User: The target is a bacterial bacteriocin-protection protein, and the binder is a nanobody, numbered sequentially along its chain.

Target: MTMAPVKRPTLKRAVNPMPANVRAALLQRGLMDAYKARPPYQQNDYLGWIARAKLEATRQKRLDQMLDELAGGTKYMNMAWSGGRK

Starting nanobody: QVQLVESVGGLVQPGDSLRLSCAASGPLFEFLSMAWFRQVPGKEREFVSHISWSGSTKYADSVEGRFTISRDSAKRTVYLQMNTLAPEDTAAYYCAARVGYFLRPYSGGGIISWGQGTLVTVSS

Co-folded model of the target and the binder:
């Protein structure tokens, strides 16, 4: 039996690229591993959510929220999330 | 990891101009949003001007039209051109930086580096 685990769902929406300054912010905060540990839909949706902001001030607020949620480990988009801890 | 060094300030007369510079060292310059703040002794540091990661600018109402912020990527430097200086512009001027899109005024969060400050005195 080579395929015992259920395969995680693939993304059903456009893949959002990570801008270089978002990557730099994750690295500067030491949060890249925490980001990569999130389910793929969270990773992609964070990036899309940040990118859809029209104002840089709003984009920064969303980036700060992602960074804070990654650092805390218990939230996703301001909702409780326990996937990394159970 | 980012060090910010301001130029020497100065003593000037009302109506004079002065240009401050803030040189950034380290690998992060291209990802920085940068700002100038100023502080009169005994008062809180106040926002002066900001240049975002993409080059968009913002000014405090008290300096708009007189001050201009700009960036020179080749020199890794941000400038504050201060025209029509008045005694109320007397303060210690600080540059500040964060990684990201935008440096929020009066926010302590996210700033990764401050300059040491440079004194600008406009005689009365």
């Amino acid at each position: 039996m080579t395929m015992a685990p259920v395969k995680r769902p693939t993304l059903k929406r456009a893949v959002n690229p990570m801008p270089a300054n978002v990557r730099a912010a994750l690295l500067q905060r030491g949060l890249m591993d925490a980001y990569k540990a999130r389910p793929p839909y969270q990773q992609n949706d964070y990036l899309g959510w940040i990118a859809r902001a029209k104002l840089e001030a709003t984009r920064q607020k969303r980036l700060d929220q992602m960074l804070d949620e990654l650092a805390g480990g218990t939230k996703y988009m301001n909702m409780a999330w326990s996937g990394g801890r159970k | 990891q980012v060090q910010l060094v301001e130029s020497v300030g100065g003593l000037v007369q009302p109506g004079d101009s002065l240009r401050l510079s803030c040189a950034a060292s380290g690998p992060l310059f291209e990802f920085l949003s940068m700002a100038w703040f100023r502080q009169v002794p005994g008062k809180e540091r106040e926002f002066v001007s900001h240049i975002s990661w993409s080059g968009s600018t913002k000014y405090a109402d008290s300096v708009e039209g007189r001050f201009t912020i700009s960036r020179d990527s080749a020199k890794r430097t941000v400038y504050l051109q201060m025209n029509t200086l008045a005694p109320e512009d007397t303060a210690a001027y600080y540059c500040a930086a964060r990684v990201g899109y935008f440096l929020r005024p009066y926010s302590g969060g996210g700033i990764i580096s401050w300059g040491q400050g440079t004194l600008v005195t406009v005689s009365s």

Expert: All the structures and binding outcomes here are computed predictions, and none is a measurement.

User: What comes of leucine in place of Ile111, a CDR3 residue with no steady hold on the target?

Expert: The variant is a better predicted binder and becomes the parent, the design that later variants build on. Leu111 packs against the target's Gln28 and Arg29, although the binder's Arg104 loses its salt bridge to target Asp64. Leucine branches farther from the backbone than isoleucine, which may help it reach the nonpolar stretches of those long side chains.

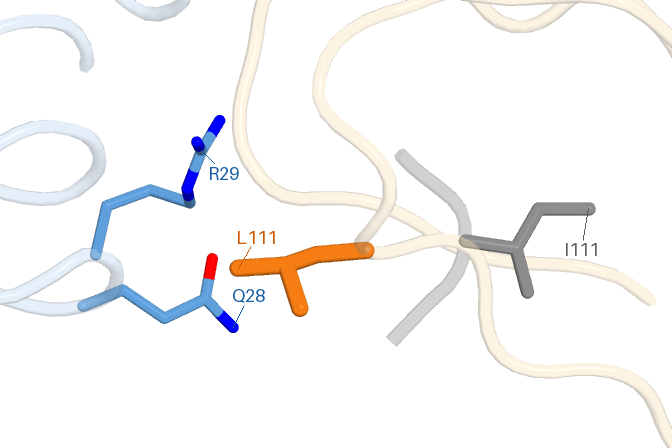
Leucine (orange) in place of Ile111 (gray), with the target's Gln28 and Arg29 in blue. Throughout, dashed lines are the polar contacts of just the one model drawn; the text follows the consensus of the predictions, so the two can differ.

User: In this parent, CDR3's Arg104 sits near a like charge, the target's Lys61. What about glutamine there?

Expert: The prediction comes out about level, so the parent stays. Gln104 only grazes the target's Ala57 and Lys61. Removing the positive charge brings no clear gain, suggesting that the repulsion costs little.

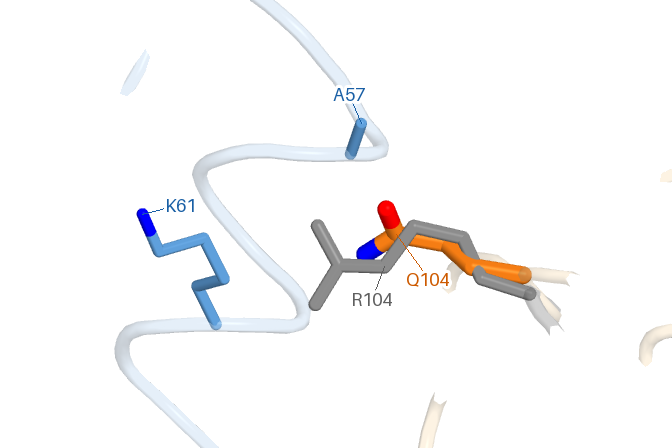
Glutamine in place of Arg104, beside target Ala57 and Lys61.

User: Next are tryptophan in place of Phe31 and aspartate in place of Trp53. Phe31, in CDR1, rests on the target's Ala20, Asn21 and Ala24, and Trp53, in CDR2, on Asn21.

Expert: This variant comes out far behind in the prediction, with no reliable binding arrangement. A larger ring may crowd the alanine patch, or aspartate may leave Asn21 uncovered, but the effects cannot be separated.

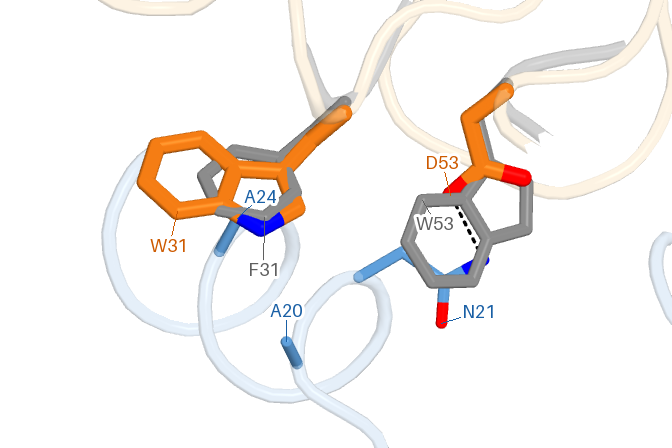
Tryptophan in place of Phe31 and aspartate in place of Trp53, with target Ala20, Asn21 and Ala24.

User: How about aspartate in place of Gly100 and histidine in place of Arg104? The CDR3 glycine brushes the target's Asn21, Gln60 and Leu63, and the arginine lies near its Lys61.

Expert: It is a much poorer predicted binder, and its placement is uncertain. Since position 104 tolerates glutamine, suspicion leans toward putting a charged side chain where glycine has none, though this pair cannot prove it.

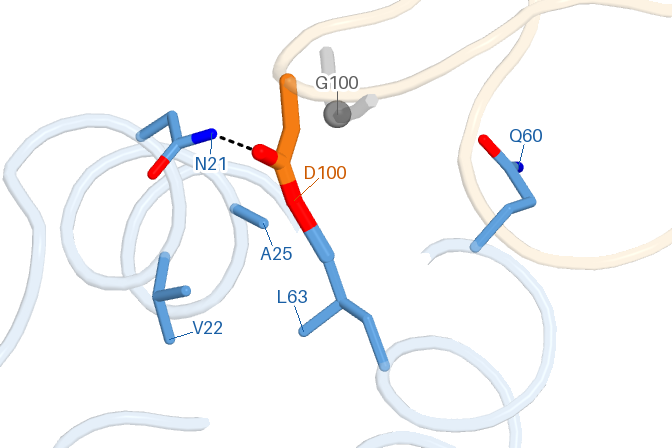
Aspartate in place of Gly100, amid target Asn21, Val22, Ala25, Gln60 and Leu63.

User: What about asparagine in place of Trp53, which lies against target Asn21, and glutamate in place of Tyr101? That CDR3 tyrosine nestles among the target's Asn21, Val22, Ile50, Arg59, Gln60 and Leu63, and its backbone hydrogen-bonds to Gln60.

Expert: The pair falls far behind in the prediction, with no dependable pose. Glutamate probably suits that partly hydrophobic pocket poorly, but the loss of the tryptophan may also matter.

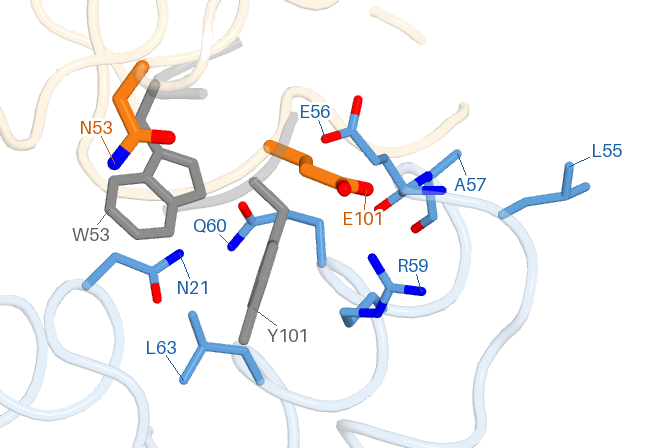
Glutamate in place of Tyr101 and asparagine in place of Trp53, laid onto the parent's pose near target Asn21, Arg59, Gln60 and Leu63.

User: Now take asparagine in place of Ser56, a CDR2 residue that skims target Glu56, and tyrosine in place of Gly100, which lightly touches target Asn21, Gln60 and Leu63.

Expert: The result is a far poorer predicted binder that cannot be placed with confidence. A ring may not fit in the glycine's space, although the asparagine's share is unknown.

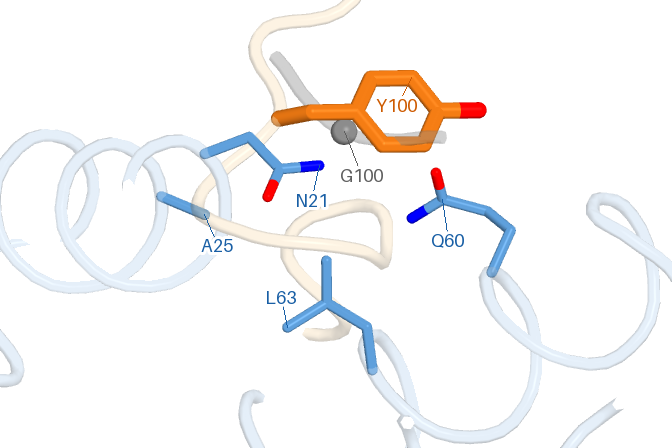
Tyrosine in place of Gly100, laid onto the parent's pose among target Asn21, Ala25, Gln60 and Leu63.

User: Gly109, in CDR3, makes a backbone hydrogen bond to the target's Arg29. What does arginine do in its place?

Expert: Predicted binding is essentially unchanged, and the parent is kept. The hydrogen bond goes, Arg109 just reaches target Asp68, and the binder's Leu111 slips off target Gln28. This part of the loop seems able to adjust, but the new charge finds no firm partner.

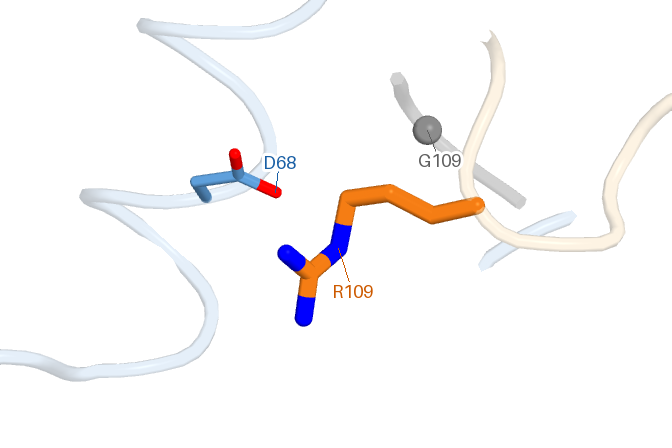
Arginine in place of Gly109 near target Asp68, with the parent laid onto the variant's pose.

User: What of serine in place of Arg98 and threonine in place of Tyr101? In CDR3, the arginine packs against target Gln60 and forms a salt bridge with Asp64, while the tyrosine fills the pocket by target Val22, Ile50 and Leu63.

Expert: Together they come out far behind in the prediction, and no trustworthy pose emerges. Serine cannot make the salt bridge and threonine is probably too short for the pocket, so either could be responsible.

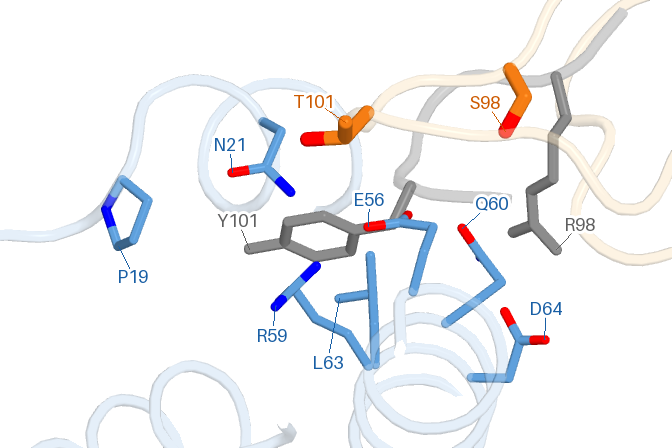
Threonine in place of Tyr101 and serine in place of Arg98, with target Asn21, Gln60, Leu63 and Asp64.

User: And isoleucine in place of that pocket-filling Tyr101, with tyrosine in place of Phe102? The phenylalanine lies on the target's Glu56, Ala57 and Gln60, with a backbone hydrogen bond to Gln60.

Expert: That makes a much poorer predicted binder, whose position is unresolved. Hydrophobicity alone may not substitute for a flat ring at 101, though the added hydroxyl at 102 could also interfere.

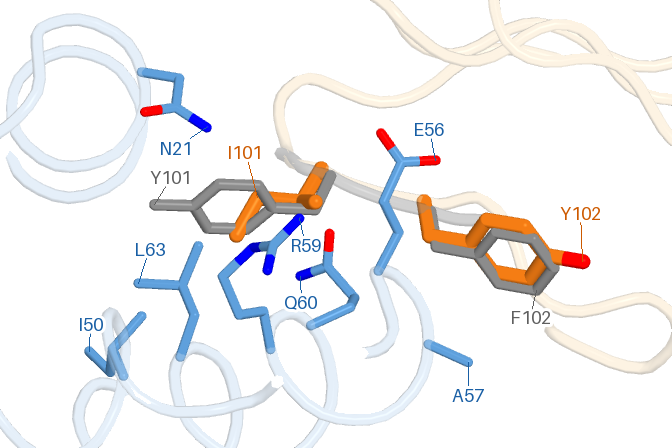
Isoleucine in place of Tyr101 and tyrosine in place of Phe102, with target Ile50, Glu56, Ala57, Gln60 and Leu63.

User: CDR3's Gly108 makes only glancing contact with target Asp64. How does serine fare in its place?

Expert: It roughly ties with the parent in the prediction and is not carried forward. Ser108 brushes the target's Asp64 and Asp68, so there appears to be room for a small side chain but little for it to grip.

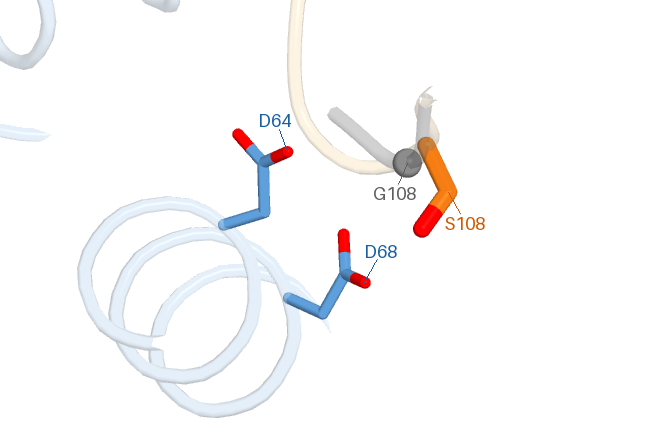
Serine in place of Gly108, near target Asp64 and Asp68.

User: What about asparagine alone in place of Gly100, at the edge of the target's Asn21, Gln60 and Leu63?

Expert: The variant lands far behind in the prediction, without a credible pose. Here the loss belongs to position 100 alone. Despite its light contacts, glycine may be needed because space is tight or because the loop takes a shape that other residues resist.

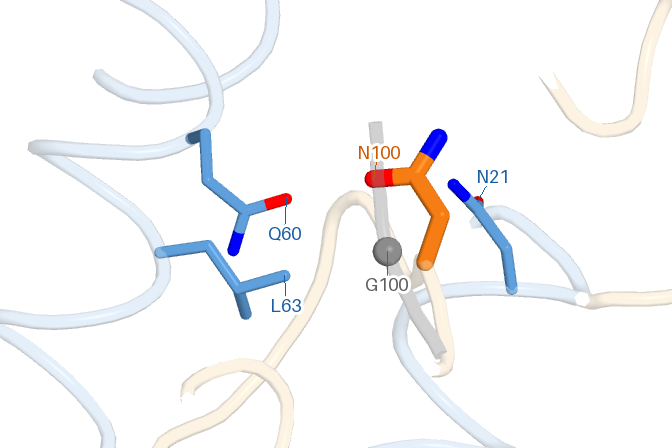
Asparagine in place of Gly100, laid onto the parent's pose beside target Asn21, Gln60 and Leu63.

User: Val99, in CDR3, sits against the target's Ala24, Ala25 and Gln28. What happens with phenylalanine in its place?

Expert: It is a poorer predicted binder. Phe99 touches the same residues, while the binder's Leu28 gains packing on target Ala24, and its Tyr101 on target Glu56. These added contacts do not explain the decline, though the ring may be too bulky for a shallow patch.

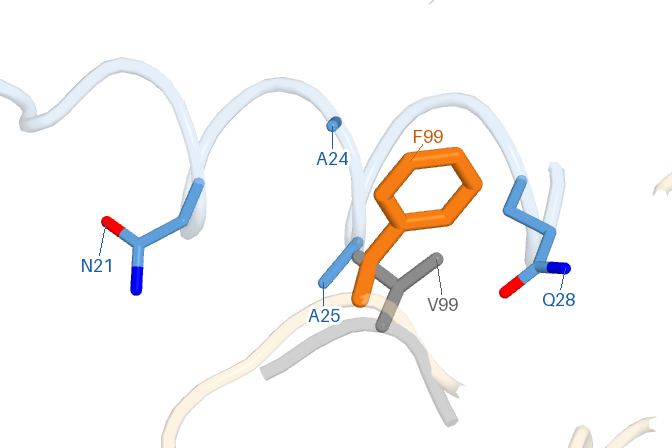
Phenylalanine in place of Val99, with target Asn21, Ala24, Ala25 and Gln28.

User: And proline in place of Val99, on that same patch?

Expert: Proline comes out behind in the prediction too. It keeps valine's partners, and the binder's Leu28 and Tyr101 make the same gains, so again the contacts offer no explanation. With both a large ring and a compact one losing, valine's particular shape and backbone preference probably matter more than size alone.

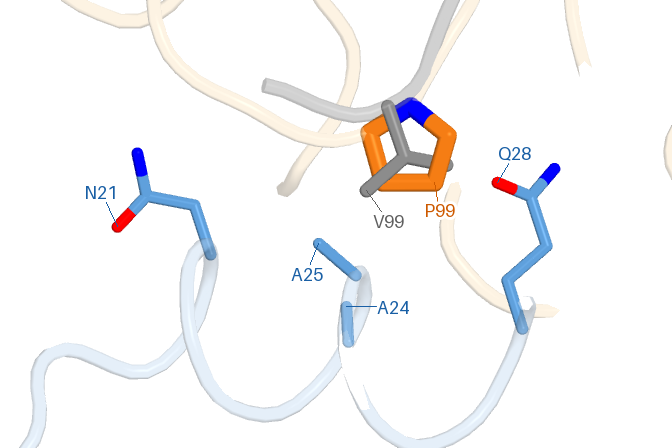
Proline in place of Val99, with target Asn21, Ala24, Ala25 and Gln28.

User: Consider arginine in place of Gly100, which grazes target Asn21, Gln60 and Leu63, and tryptophan in place of Tyr101, which occupies the adjoining pocket.

Expert: This is a far poorer predicted binder, with no convincing placement. Losing the glycine could be enough, as asparagine there suggests, so whether the pocket accepts tryptophan remains open.

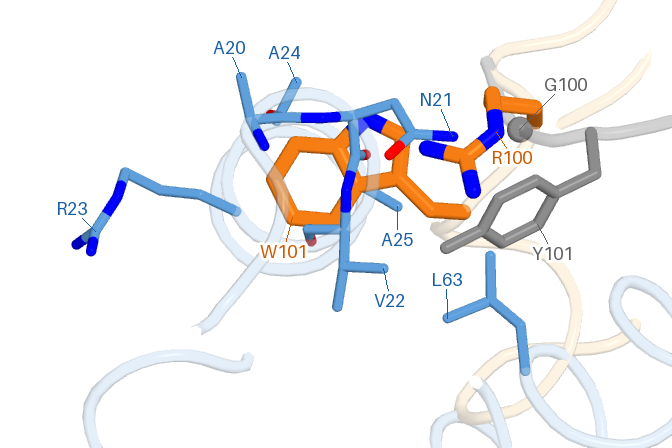
Tryptophan in place of Tyr101 and arginine in place of Gly100, laid onto the parent's pose near target Asn21, Val22, Ala25 and Leu63.

User: What does glutamine do by itself in place of Gly100, next to those same target residues?

Expert: It trails far behind in the prediction, and its pose is uncertain. A longer, more flexible amide does no better than asparagine, which supports the idea that this spot has little tolerance for a side chain.

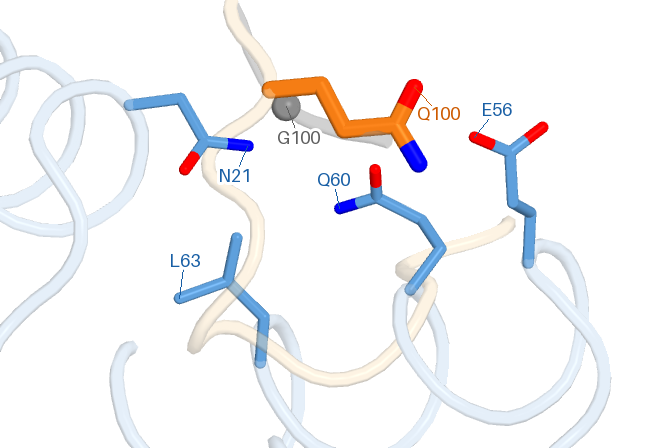
Glutamine in place of Gly100, laid onto the parent's pose with target Asn21, Glu56, Gln60 and Leu63.

User: Next come arginine in place of Ser56, which hardly touches target Glu56, and lysine in place of Arg98, which lies against target Gln60 and pairs with Asp64.

Expert: The variant is a much better predicted binder and becomes the new parent. Lys98 keeps the packing and salt bridge, and Arg56 still only skims target Glu56. Elsewhere, the binder's Ser54 gains a backbone hydrogen bond to Glu56, Tyr101 packs against that glutamate, and Arg104 meets target Gln60, while Val99 leaves target Gln28. Lysine's slimmer tip may let CDR3 settle better, and arginine may favor the nearby negative charge, but neither can be credited alone.

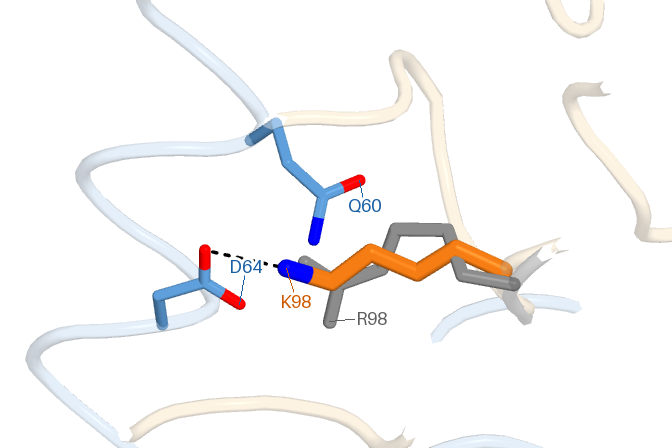
Lysine in place of Arg98, with target Gln60 and Asp64.

User: In this parent, Arg104 packs against the target's Gln60 and Lys61 and forms a salt bridge with Asp64, which also hydrogen-bonds to the backbone of CDR3's Gly110. What about histidine in place of Arg104 and isoleucine in place of Gly110?

Expert: The prediction puts this variant far behind. His104 has no lasting contact, and Ile110 only brushes target Ala25 and Leu67. The binder's Tyr106 loses its packing on target Asp64 and its hydrogen bond to Asp68, and Gly109 loses its backbone bond to Asp68. The loop appears to come away from these aspartates, and either replacement could be the cause.

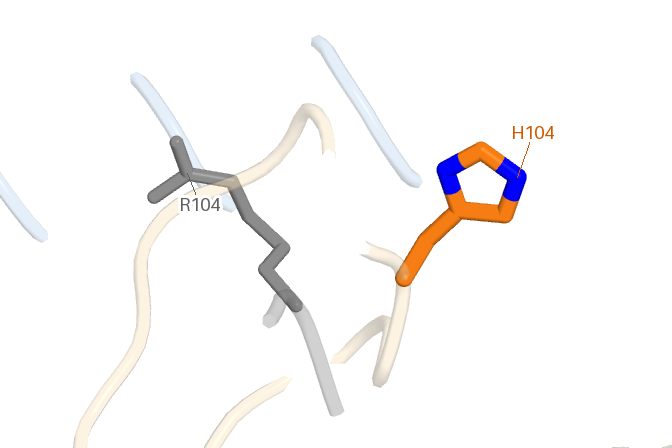
Histidine in place of Arg104, with the parent laid onto the variant's pose and no target residue close enough to draw.

User: How about glutamine in place of Gly100 and tyrosine in place of Gly109? Their backbones now hydrogen-bond to the target, Gly100 to Asn21 and Gly109 to Arg29 and Asp68.

Expert: It is a much poorer predicted binder, lacking a reliable pose. Glutamine at 100 was already damaging by itself in the previous parent, so this says little about the tyrosine.

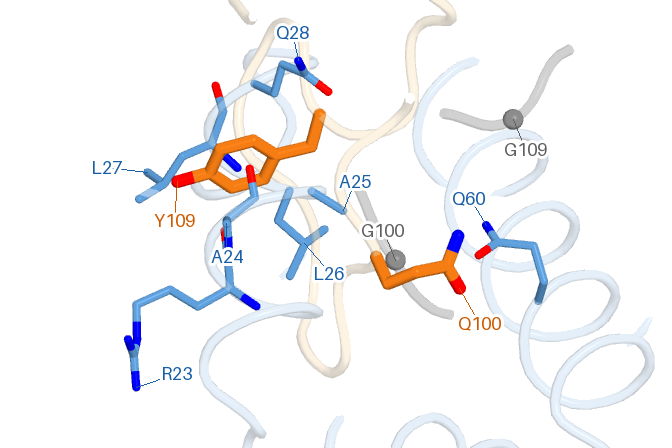
Tyrosine in place of Gly109 and glutamine in place of Gly100, laid onto the parent's pose near target Ala24, Ala25, Gln28 and Gln60.

User: Ser54, in CDR2, hydrogen-bonds to target Glu56 through both side chain and backbone. What does histidine do in its place?

Expert: It comes out far behind in the prediction. His54 makes no stable contact, the binder's Ser52 and Tyr101 lose their hold on target Glu56, and Phe102 loses its packing on target Gln60. The binder's Arg56 gains a salt bridge to Glu56, and its Leu28 and Val99 reach target Gln28, without making up the loss. Serine's small hydroxyl probably holds the glutamate in a way that a bulky ring cannot.

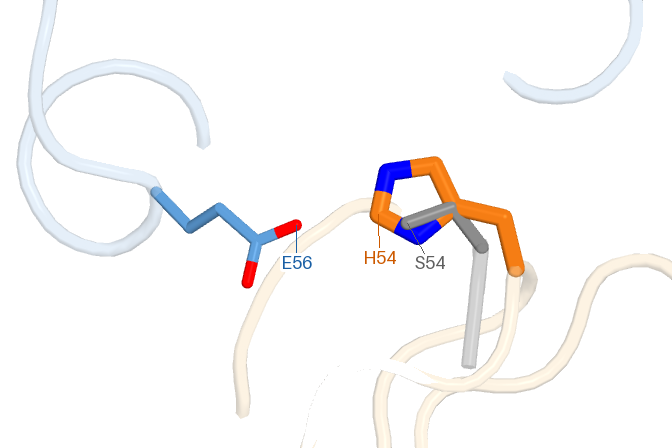
Histidine in place of Ser54 near target Glu56, with the parent laid onto the variant's pose.

User: Which design is best overall, and what does this target want from a binder?

Expert: The best carries leucine in place of Ile111, arginine in place of Ser56 and lysine in place of Arg98. It is a far better predicted binder than the start, with a confidently modelled interface.

Final nanobody: QVQLVESVGGLVQPGDSLRLSCAASGPLFEFLSMAWFRQVPGKEREFVSHISWSGRTKYADSVEGRFTISRDSAKRTVYLQMNTLAPEDTAAYYCAAKVGYFLRPYSGGGLISWGQGTLVTVSS

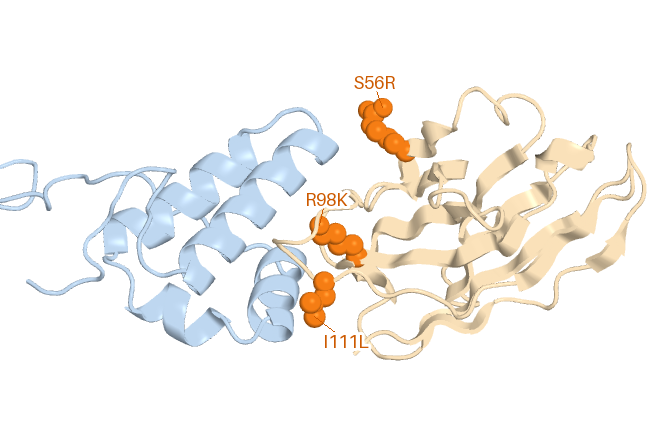
The whole final complex, with the target pale blue, the binder pale orange and the side chains that differ from the start as orange spheres.

The predictions favor a CDR3 that lies closely against the target's helices. At its center, the binder has valine at 99 on target Ala24 and Ala25, glycine at 100 against target Asn21, Tyr101 in the pocket by target Val22, Ile50 and Leu63, and Phe102 over target Ala57 and Gln60. The binder's Phe31 covers target Ala20, Asn21 and Ala24. These aromatic rings look worth keeping, though none is replaced alone.

Around that core, the predictions favor small hydroxyl side chains at binder positions 52 and 54 for target Glu56, and leucine at 111 for target Gln28 and Arg29. Lysine at 98 is favored in combination with arginine at 56. The binder's Lys98 and Arg104 supply positive charge to target Asp64, while its Tyr106 and the backbones of Gly109 and Gly110 hold the surface around target Asp64 and Asp68.

The clearest things to avoid are a side chain at binder position 100, histidine at 54, and phenylalanine or proline at 99, even where the change adds contacts elsewhere.